# Fitting a minibinder to a cupin domain-containing protein

A lone phenylalanine stands among the leucines and alanines in the N-terminal helix of our target, a cupin domain-containing protein from Acidobacteriota.

Target: MKRRHLALLFAALQARAQSPALPSKTYKYEELPVRPSGNGQNKSRPVLDGKTHTGFRVEMHETELGAGLAPHPPHKHVHEEMVIVNEGTLEVTIGTAVSTLGAGSVAYIESNIEHGWRNTGKTRARYYVLTLRG

Starting 68-residue minibinder: MRSAEELLREILRELVELARRGDAADRAYFEENKEQFFETLYEAAKRQGGGTYDEANDRFDRELRRLR

In silico complex, binder last:
Amino acid sequence: MKRRHLALLFAALQARAQSPALPSKTYKYEELPVRPSGNGQNKSRPVLDGKTHTGFRVEMHETELGAGLAPHPPHKHVHEEMVIVNEGTLEVTIGTAVSTLGAGSVAYIESNIEHGWRNTGKTRARYYVLTLRG
Amino acid sequence: MRSAEELLREILRELVELARRGDAADRAYFEENKEQFFETLYEAAKRQGGGTYDEANDRFDRELRRLR
Repeated sequence: MKRRHLALLFAALQARAQSPALPSKTYKYEELPVRPSGNGQNKSRPVLDGKTHTGFRVEMHETELGAGLAPHPPHKHVHEEMVIVNEGTLEVTIGTAVSTLGAGSVAYIESNIEHGWRNTGKTRARYYVLTLRG
Repeated sequence: MRSAEELLREILRELVELARRGDAADRAYFEENKEQFFETLYEAAKRQGGGTYDEANDRFDRELRRLR
């Protein structure tokens, strides 16, 4: 049975894949790696990715979007998400609600709620993305 | 004993084969468990230099749609 075979392969993979524990440390912005994203038109700055000492799963990065760009099409997923705008303008859609966020603004997205965003400004936008799962 | 990369590649191959046969029960099983599959695949792929969580999630969802 293919479902049973896949479940066995999955269990074997889980035995080898583990999230690293997150240490107590600081992350200086100028020392963050910078990676191209969005066909090279955008940038991603990984910050941290692992489990808290209580087992809570966390991933964090900064995204830099050129004017008029989005990081990807709208989507939904099981992990919760927060967005913290550092610079520029981000138009955020959560379900049917649309909001324009400037620097210092925050969005929180519950599990499995459709969402997306775009830089509708004329300069770059930079924002942190924090993903959470318990 | 297989490496995590070998297991990941085999799981992806099995996912493709499963979807191509069009079995409704197999597709329901995937829909019920796809987030768990993604999480495990993401963790394994991160050891191999993966991207952001959202990028990996989008690739996984696109692949699942293509396989259907």

Every structure and effect on binding here comes from computation, not experiment. Each design makes one substitution in the current lead and is compared with it.

## Glu10→Phe

Binder Glu10 sits in helix 1; the starting design has no reliable pose to show its contacts. Is Glu10→Phe likely to harm binding?

Prediction: No, likely neutral. The pose stays uncertain, and the starting design remains the lead.

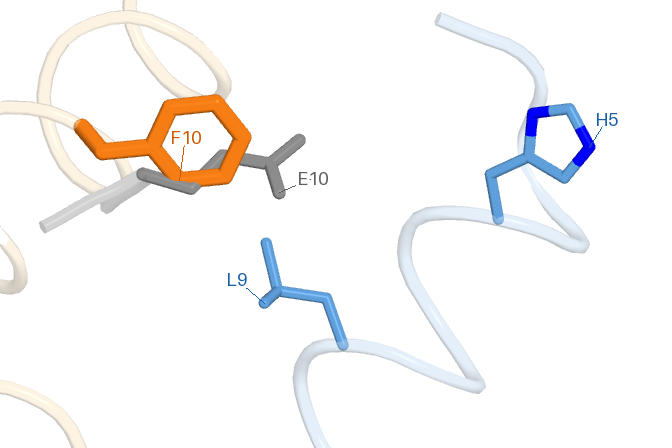
Glu10→Phe near target His5 and Leu9, with the old side chain gray, the new one orange and target residues blue. Only one of the repeated predictions is pictured each time, with dashes for its possible hydrogen bonds; some don't hold up in repeat predictions, and the text doesn't count them.

## Met1→Phe

Met1 begins the binder's N-terminal loop. Which way does Met1→Phe shift affinity?

Prediction: Downward; affinity likely drops. With neither version docking convincingly, no contacts explain why.

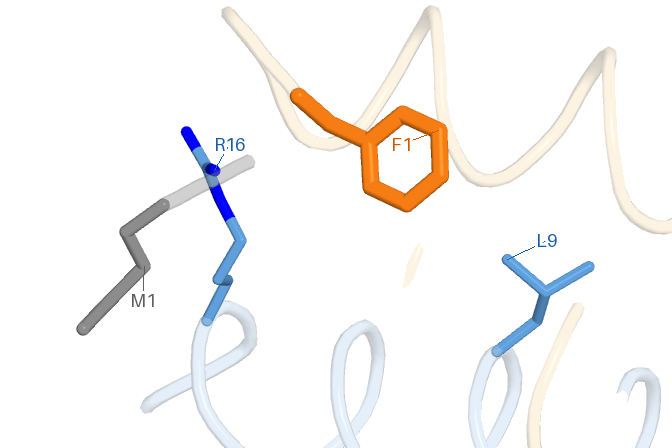
Met1→Phe near target Leu9 and Arg16, with the old binder overlaid on the new pose.

## Ile11→Phe

Binder Ile11, in helix 1, has no established partners. How does binding shift, if at all, with Ile11→Phe?

Prediction: It shifts sharply upward in the model, and this becomes the current lead. Phe11 nestles against target Leu6, Leu9, Phe10 and Leu13. Its broad ring probably anchors the binder on this hydrophobic helix face.

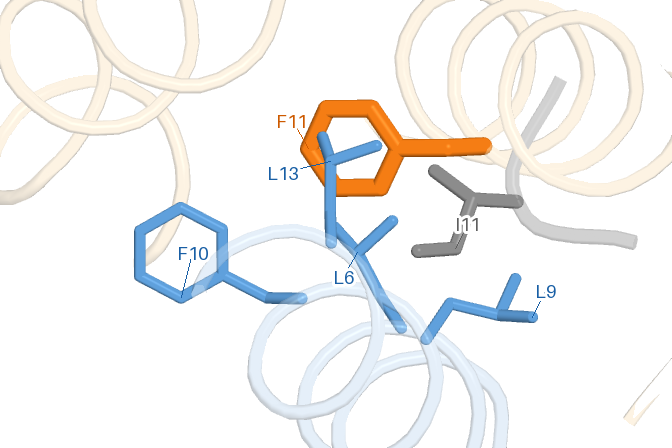
Ile11→Phe with target Leu6, Leu9, Phe10 and Leu13.

## Leu41→Tyr

Binder Leu41, in helix 2, rests against target Leu13. Should we worry about Leu41→Tyr?

Prediction: Yes, binding is expected to worsen. Tyr41 finds no lasting partner, and binder Leu7 and Leu18 lose contacts, despite new hydrogen bonds elsewhere. The larger ring may shift the helices.

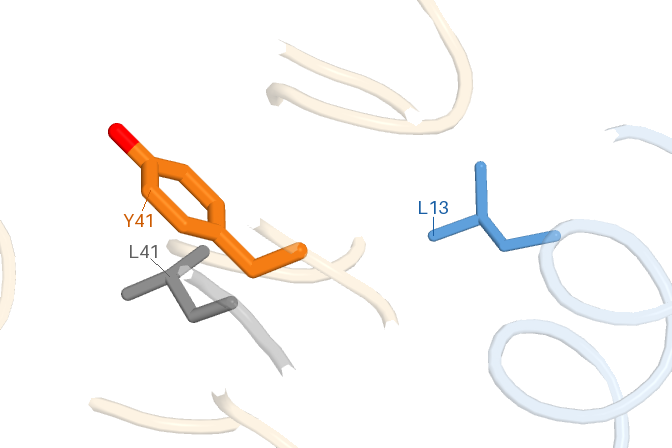
Leu41→Tyr beside target Leu13.

## Phe37→Asn

Binder Phe37, in helix 2, lies against target Leu6 and Phe10. Is Phe37→Asn likely to hurt binding?

Prediction: Yes, likely very harmful. The binder no longer docks reliably, probably because a small polar amide cannot cover those greasy side chains.

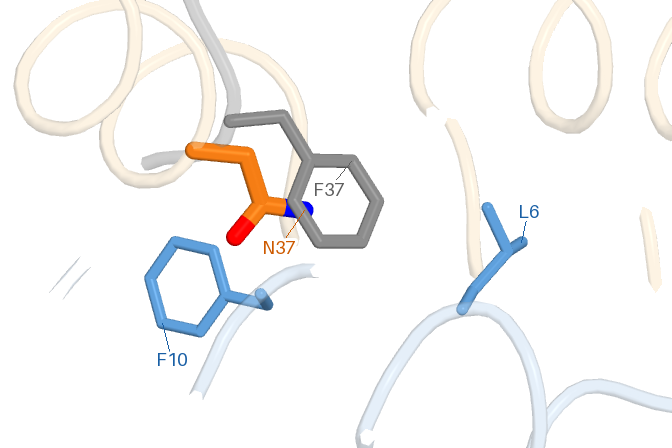
Phe37→Asn with target Leu6 and Phe10.

## Phe37→Gln

Glutamine offers the same target pair a longer amide. Where does Phe37→Gln send affinity?

Prediction: Downward; affinity likely plunges. The pose is again uncertain. Extra reach does not help, suggesting this spot needs hydrophobic bulk.

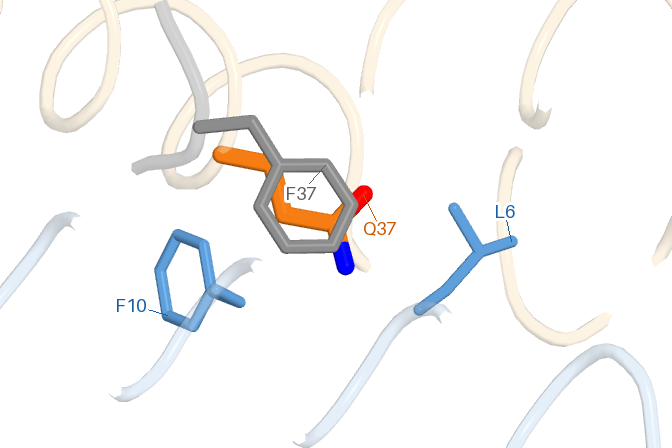
Phe37→Gln with target Leu6 and Phe10.

## Met1→Val

In the current lead, Met1 has no consistent target contact. Does binding move with Met1→Val?

Prediction: Modelled binding hardly shifts. Val1 is equally unengaged, and the lead keeps methionine.

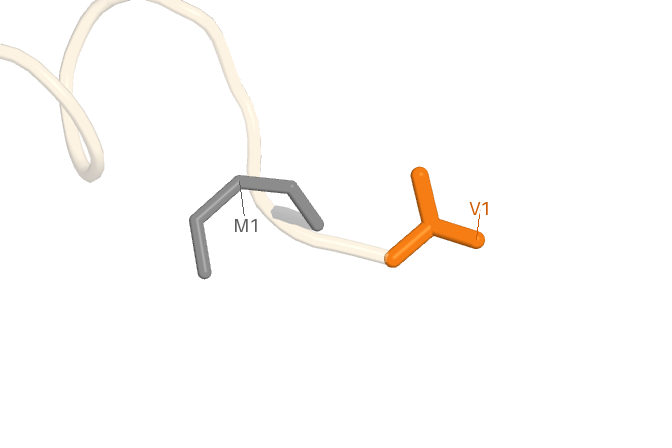
Met1→Val, with the old binder overlaid on the new pose and no target residue nearby.

## Phe11→Met

Binder Phe11 touches target Leu6, Leu9, Phe10 and Leu13. Is Phe11→Met cause for concern?

Prediction: Yes, binding is predicted to worsen greatly. No dependable pose remains. Methionine is hydrophobic, like the original isoleucine, so the ring's shape seems to matter.

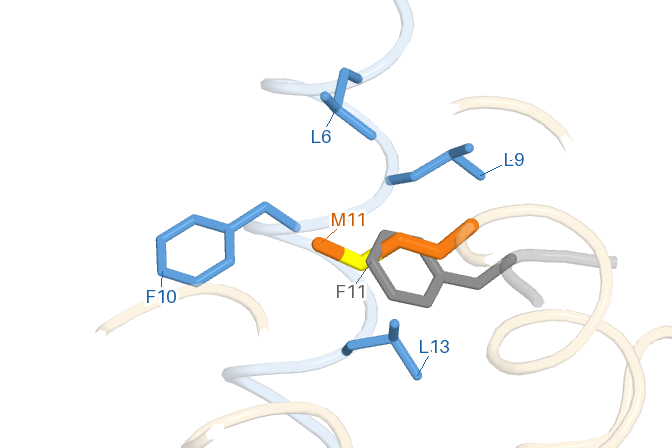
Phe11→Met with target Leu6, Leu9, Phe10 and Leu13.

## Asp54→Glu

Binder Asp54, in helix 3, hydrogen-bonds to target His72, near the target's similarly charged Glu81. Is Asp54→Glu likely to harm binding?

Prediction: Yes, likely harmful. Glu54 still touches His72 but loses the hydrogen bond, perhaps because its extra carbon misplaces the carboxylate.

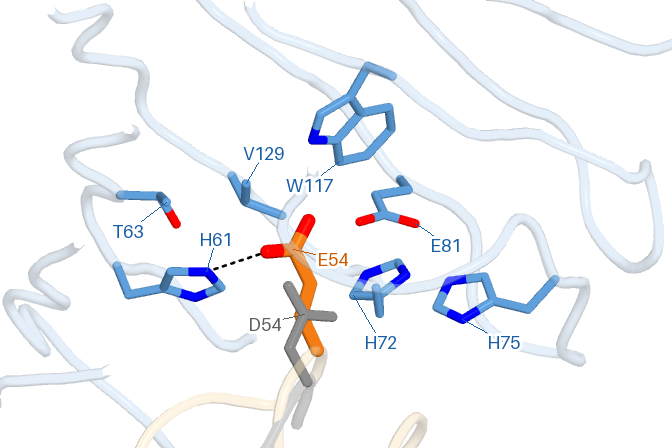
Asp54→Glu with target residues including His72, His75 and Glu81.

## Leu8→Val

Binder Leu8, in helix 1, leans on target Leu13. Which direction does affinity take with Leu8→Val?

Prediction: Downward; affinity likely falls. Valine only grazes Leu13, apparently too short to pack well, and binder Leu7 also loses that contact.

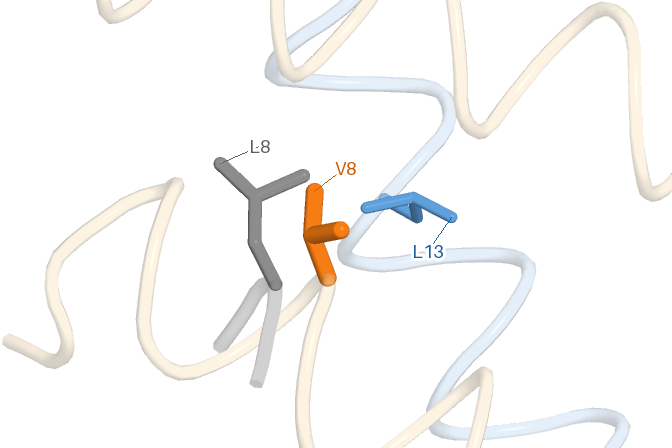
Leu8→Val beside target Leu13.

## Lys46→Leu

Binder Lys46, in helix 2, forms a salt bridge with target Asp49. How does binding respond to Lys46→Leu?

Prediction: Computed binding shifts downward. Leucine merely brushes target Asp49 and Arg57. Losing the charge pair is the likely cost.

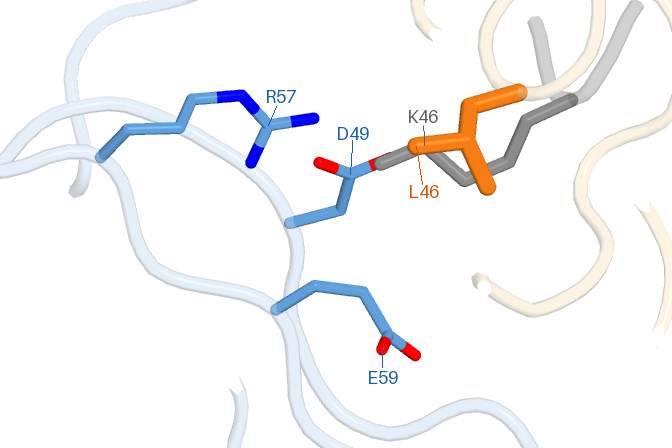
Lys46→Leu with target Asp49, Arg57 and Glu59.

## Glu39→Tyr

Binder Glu39, in helix 2, touches target Val78 and forms a salt bridge with target Arg133. Should Glu39→Tyr worry us?

Prediction: Yes, binding is expected to weaken. Tyrosine lies against target Arg57 and Arg133, but this positive patch probably prefers an acid.

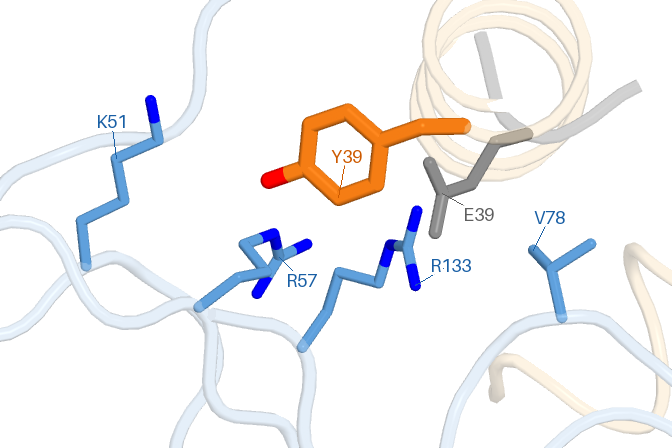
Glu39→Tyr with target Lys51, Arg57, Val78 and Arg133.

## Phe11→Trp

Tryptophan enlarges the binder ring that meets target Leu6, Leu9, Phe10 and Leu13. Is Phe11→Trp likely to damage binding?

Prediction: Yes, likely harmful. Trp11 holds no stable target contact, and binder Glu10 loses its hydrogen bond to target His5. The double ring may be too large.

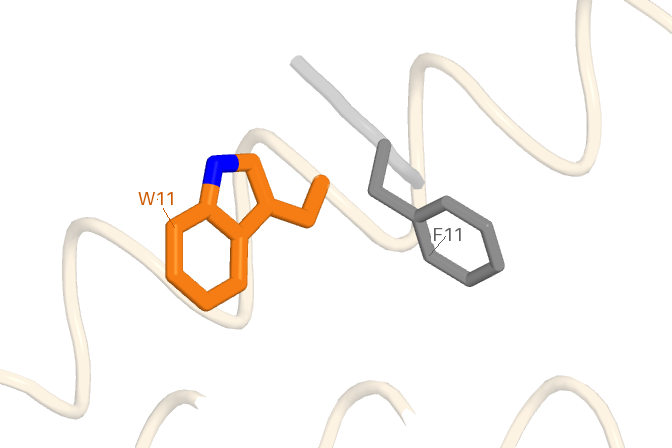
Phe11→Trp, with the old binder overlaid on the new pose and no target residue close enough to draw.

## Asp23→Arg

Asp23, in a binder loop, makes a salt bridge with target Arg3. Which way does Asp23→Arg move affinity?

Prediction: Downward; affinity likely drops. The bridge disappears and Arg23 finds no replacement, plausibly because two positive charges now avoid each other.

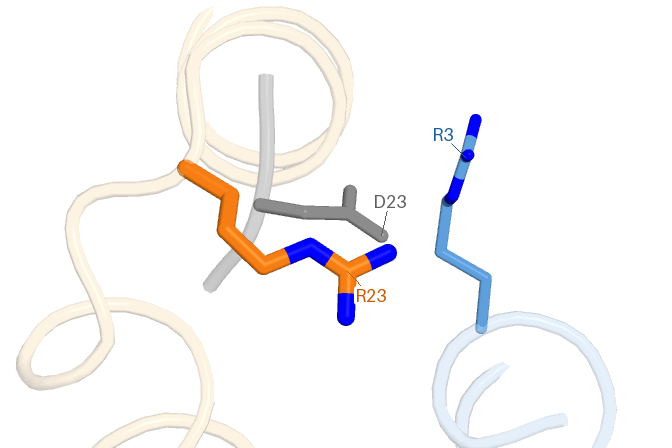
Asp23→Arg near target Arg3.

## Glu43→Leu

Binder Glu43, in helix 2, touches target Ala17 and sits near another acid, target Asp49. What happens to binding with Glu43→Leu?

Prediction: It shifts downward in the model. Leucine keeps the Ala17 contact, but binder Leu18, Glu39 and Leu41 lose packing. A nonpolar group may suit these charged surroundings poorly.

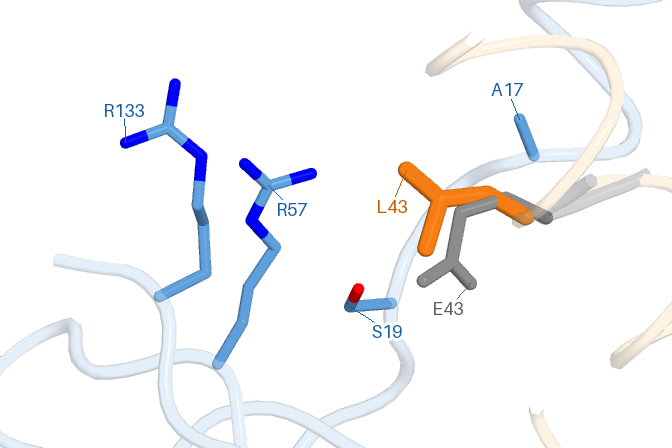
Glu43→Leu with target Ala17, Ser19, Arg57 and Arg133.

## Arg66→Lys

Binder Arg66, in helix 3, has no regular target partner. Need we worry about Arg66→Lys?

Prediction: No, it seems to leave computed binding alone. Lysine keeps the charge and likewise stays unengaged. The current lead stands.

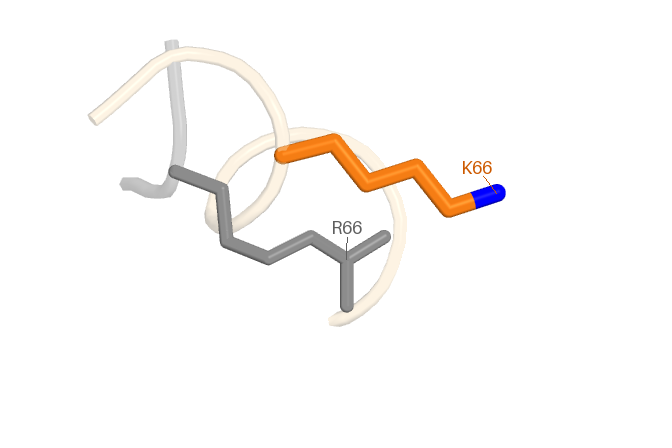
Arg66→Lys, with no target residue nearby.

## Glu43→Gln

Glutamine is a neutral look-alike of binder Glu43, the acid beside target Ala17 and Asp49. Is Glu43→Gln likely to harm binding?

Prediction: No, likely beneficial, and it joins Phe11 in the current lead. Gln43 rests against target Arg57. Binder Glu39 gains a hydrogen bond to target His79, and binder Lys46 a salt bridge to target Glu59, though some packing is lost elsewhere. Leucine also removes the charge, so the gain probably depends on easing repulsion while staying polar.

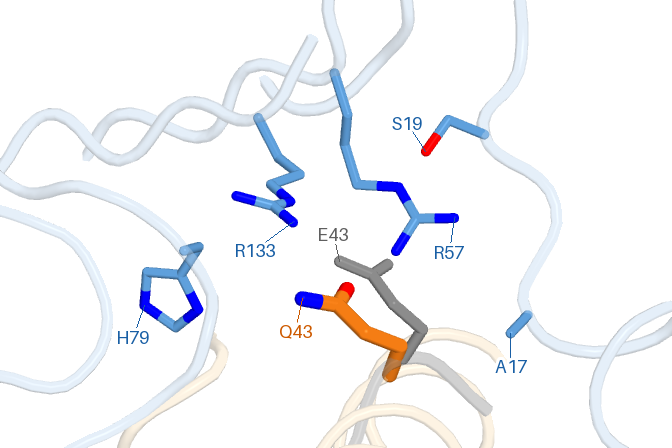
Glu43→Gln with target residues including Ala17, Arg57 and His79.

## Thr40→Asn

Binder Thr40, in helix 2, tucks against target Phe10, Leu13 and Gln14. In which direction does Thr40→Asn push affinity?

Prediction: Downward; affinity likely falls steeply. Docking becomes unreliable. Threonine's compact branch and methyl group may fit this largely nonpolar spot where an amide cannot.

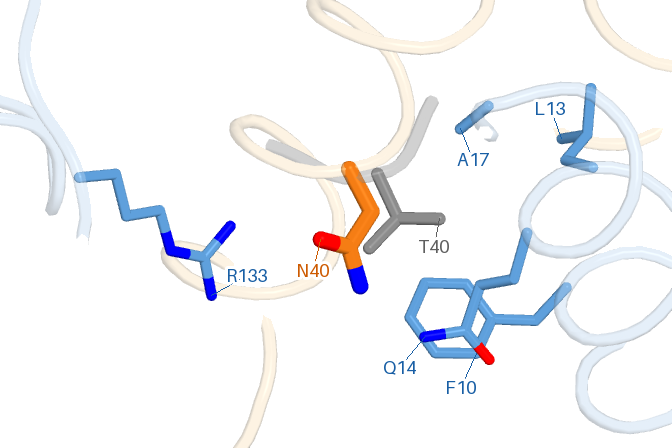
Thr40→Asn with target residues including Phe10, Leu13 and Gln14.

## Gln36→Glu

Binder Gln36, in helix 2, only skims target Phe10. How does binding shift, if at all, with Gln36→Glu?

Prediction: Modelled binding shifts upward, and the substitution is kept. Glu36 forms a salt bridge with target Arg133, which apparently outweighs the lost contact between binder Thr52 and target Pro46.

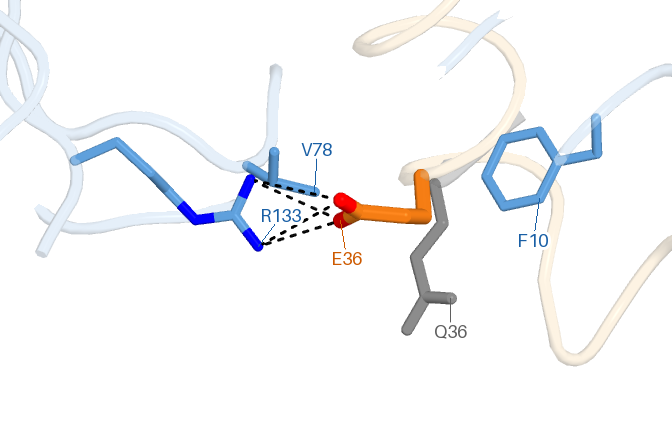
Gln36→Glu with target Phe10, Val78 and Arg133.

## Ile11→Phe + Gln36→Glu + Glu43→Gln

The best design overall carries these three substitutions. Its interface is modelled with confidence, and its predicted binding is far better than the starting design's.

Final sequence: MRSAEELLREFLRELVELARRGDAADRAYFEENKEEFFETLYQAAKRQGGGTYDEANDRFDRELRRLR

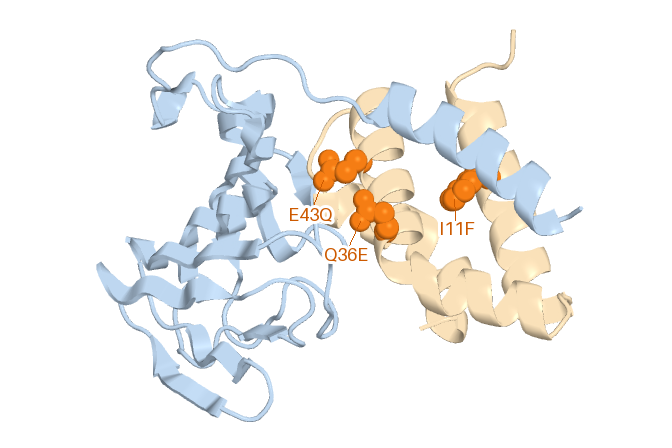
The final complex, with the target pale blue, the binder pale orange and the substituted side chains as orange spheres.

## What this target wants

The predictions favor a close hydrophobic fit to target Leu6, Leu9, Phe10 and Leu13. On the binder, that means phenylalanine at 11 and 37, threonine at 40, and leucine at 8 and 41.

Around that core, they favor complementary charges: binder Asp23 for target Arg3, Glu36 for target Arg133, Glu39 for target Arg57, and Lys46 for target Asp49 and Glu59. Binder position 43 does best with neutral, polar glutamine, and 54 with the shorter acid, aspartate.

The predictions argue against amides at 37 or 40, resizing the core side chains, removing the charge at 39 or 46, and reversing it at 23.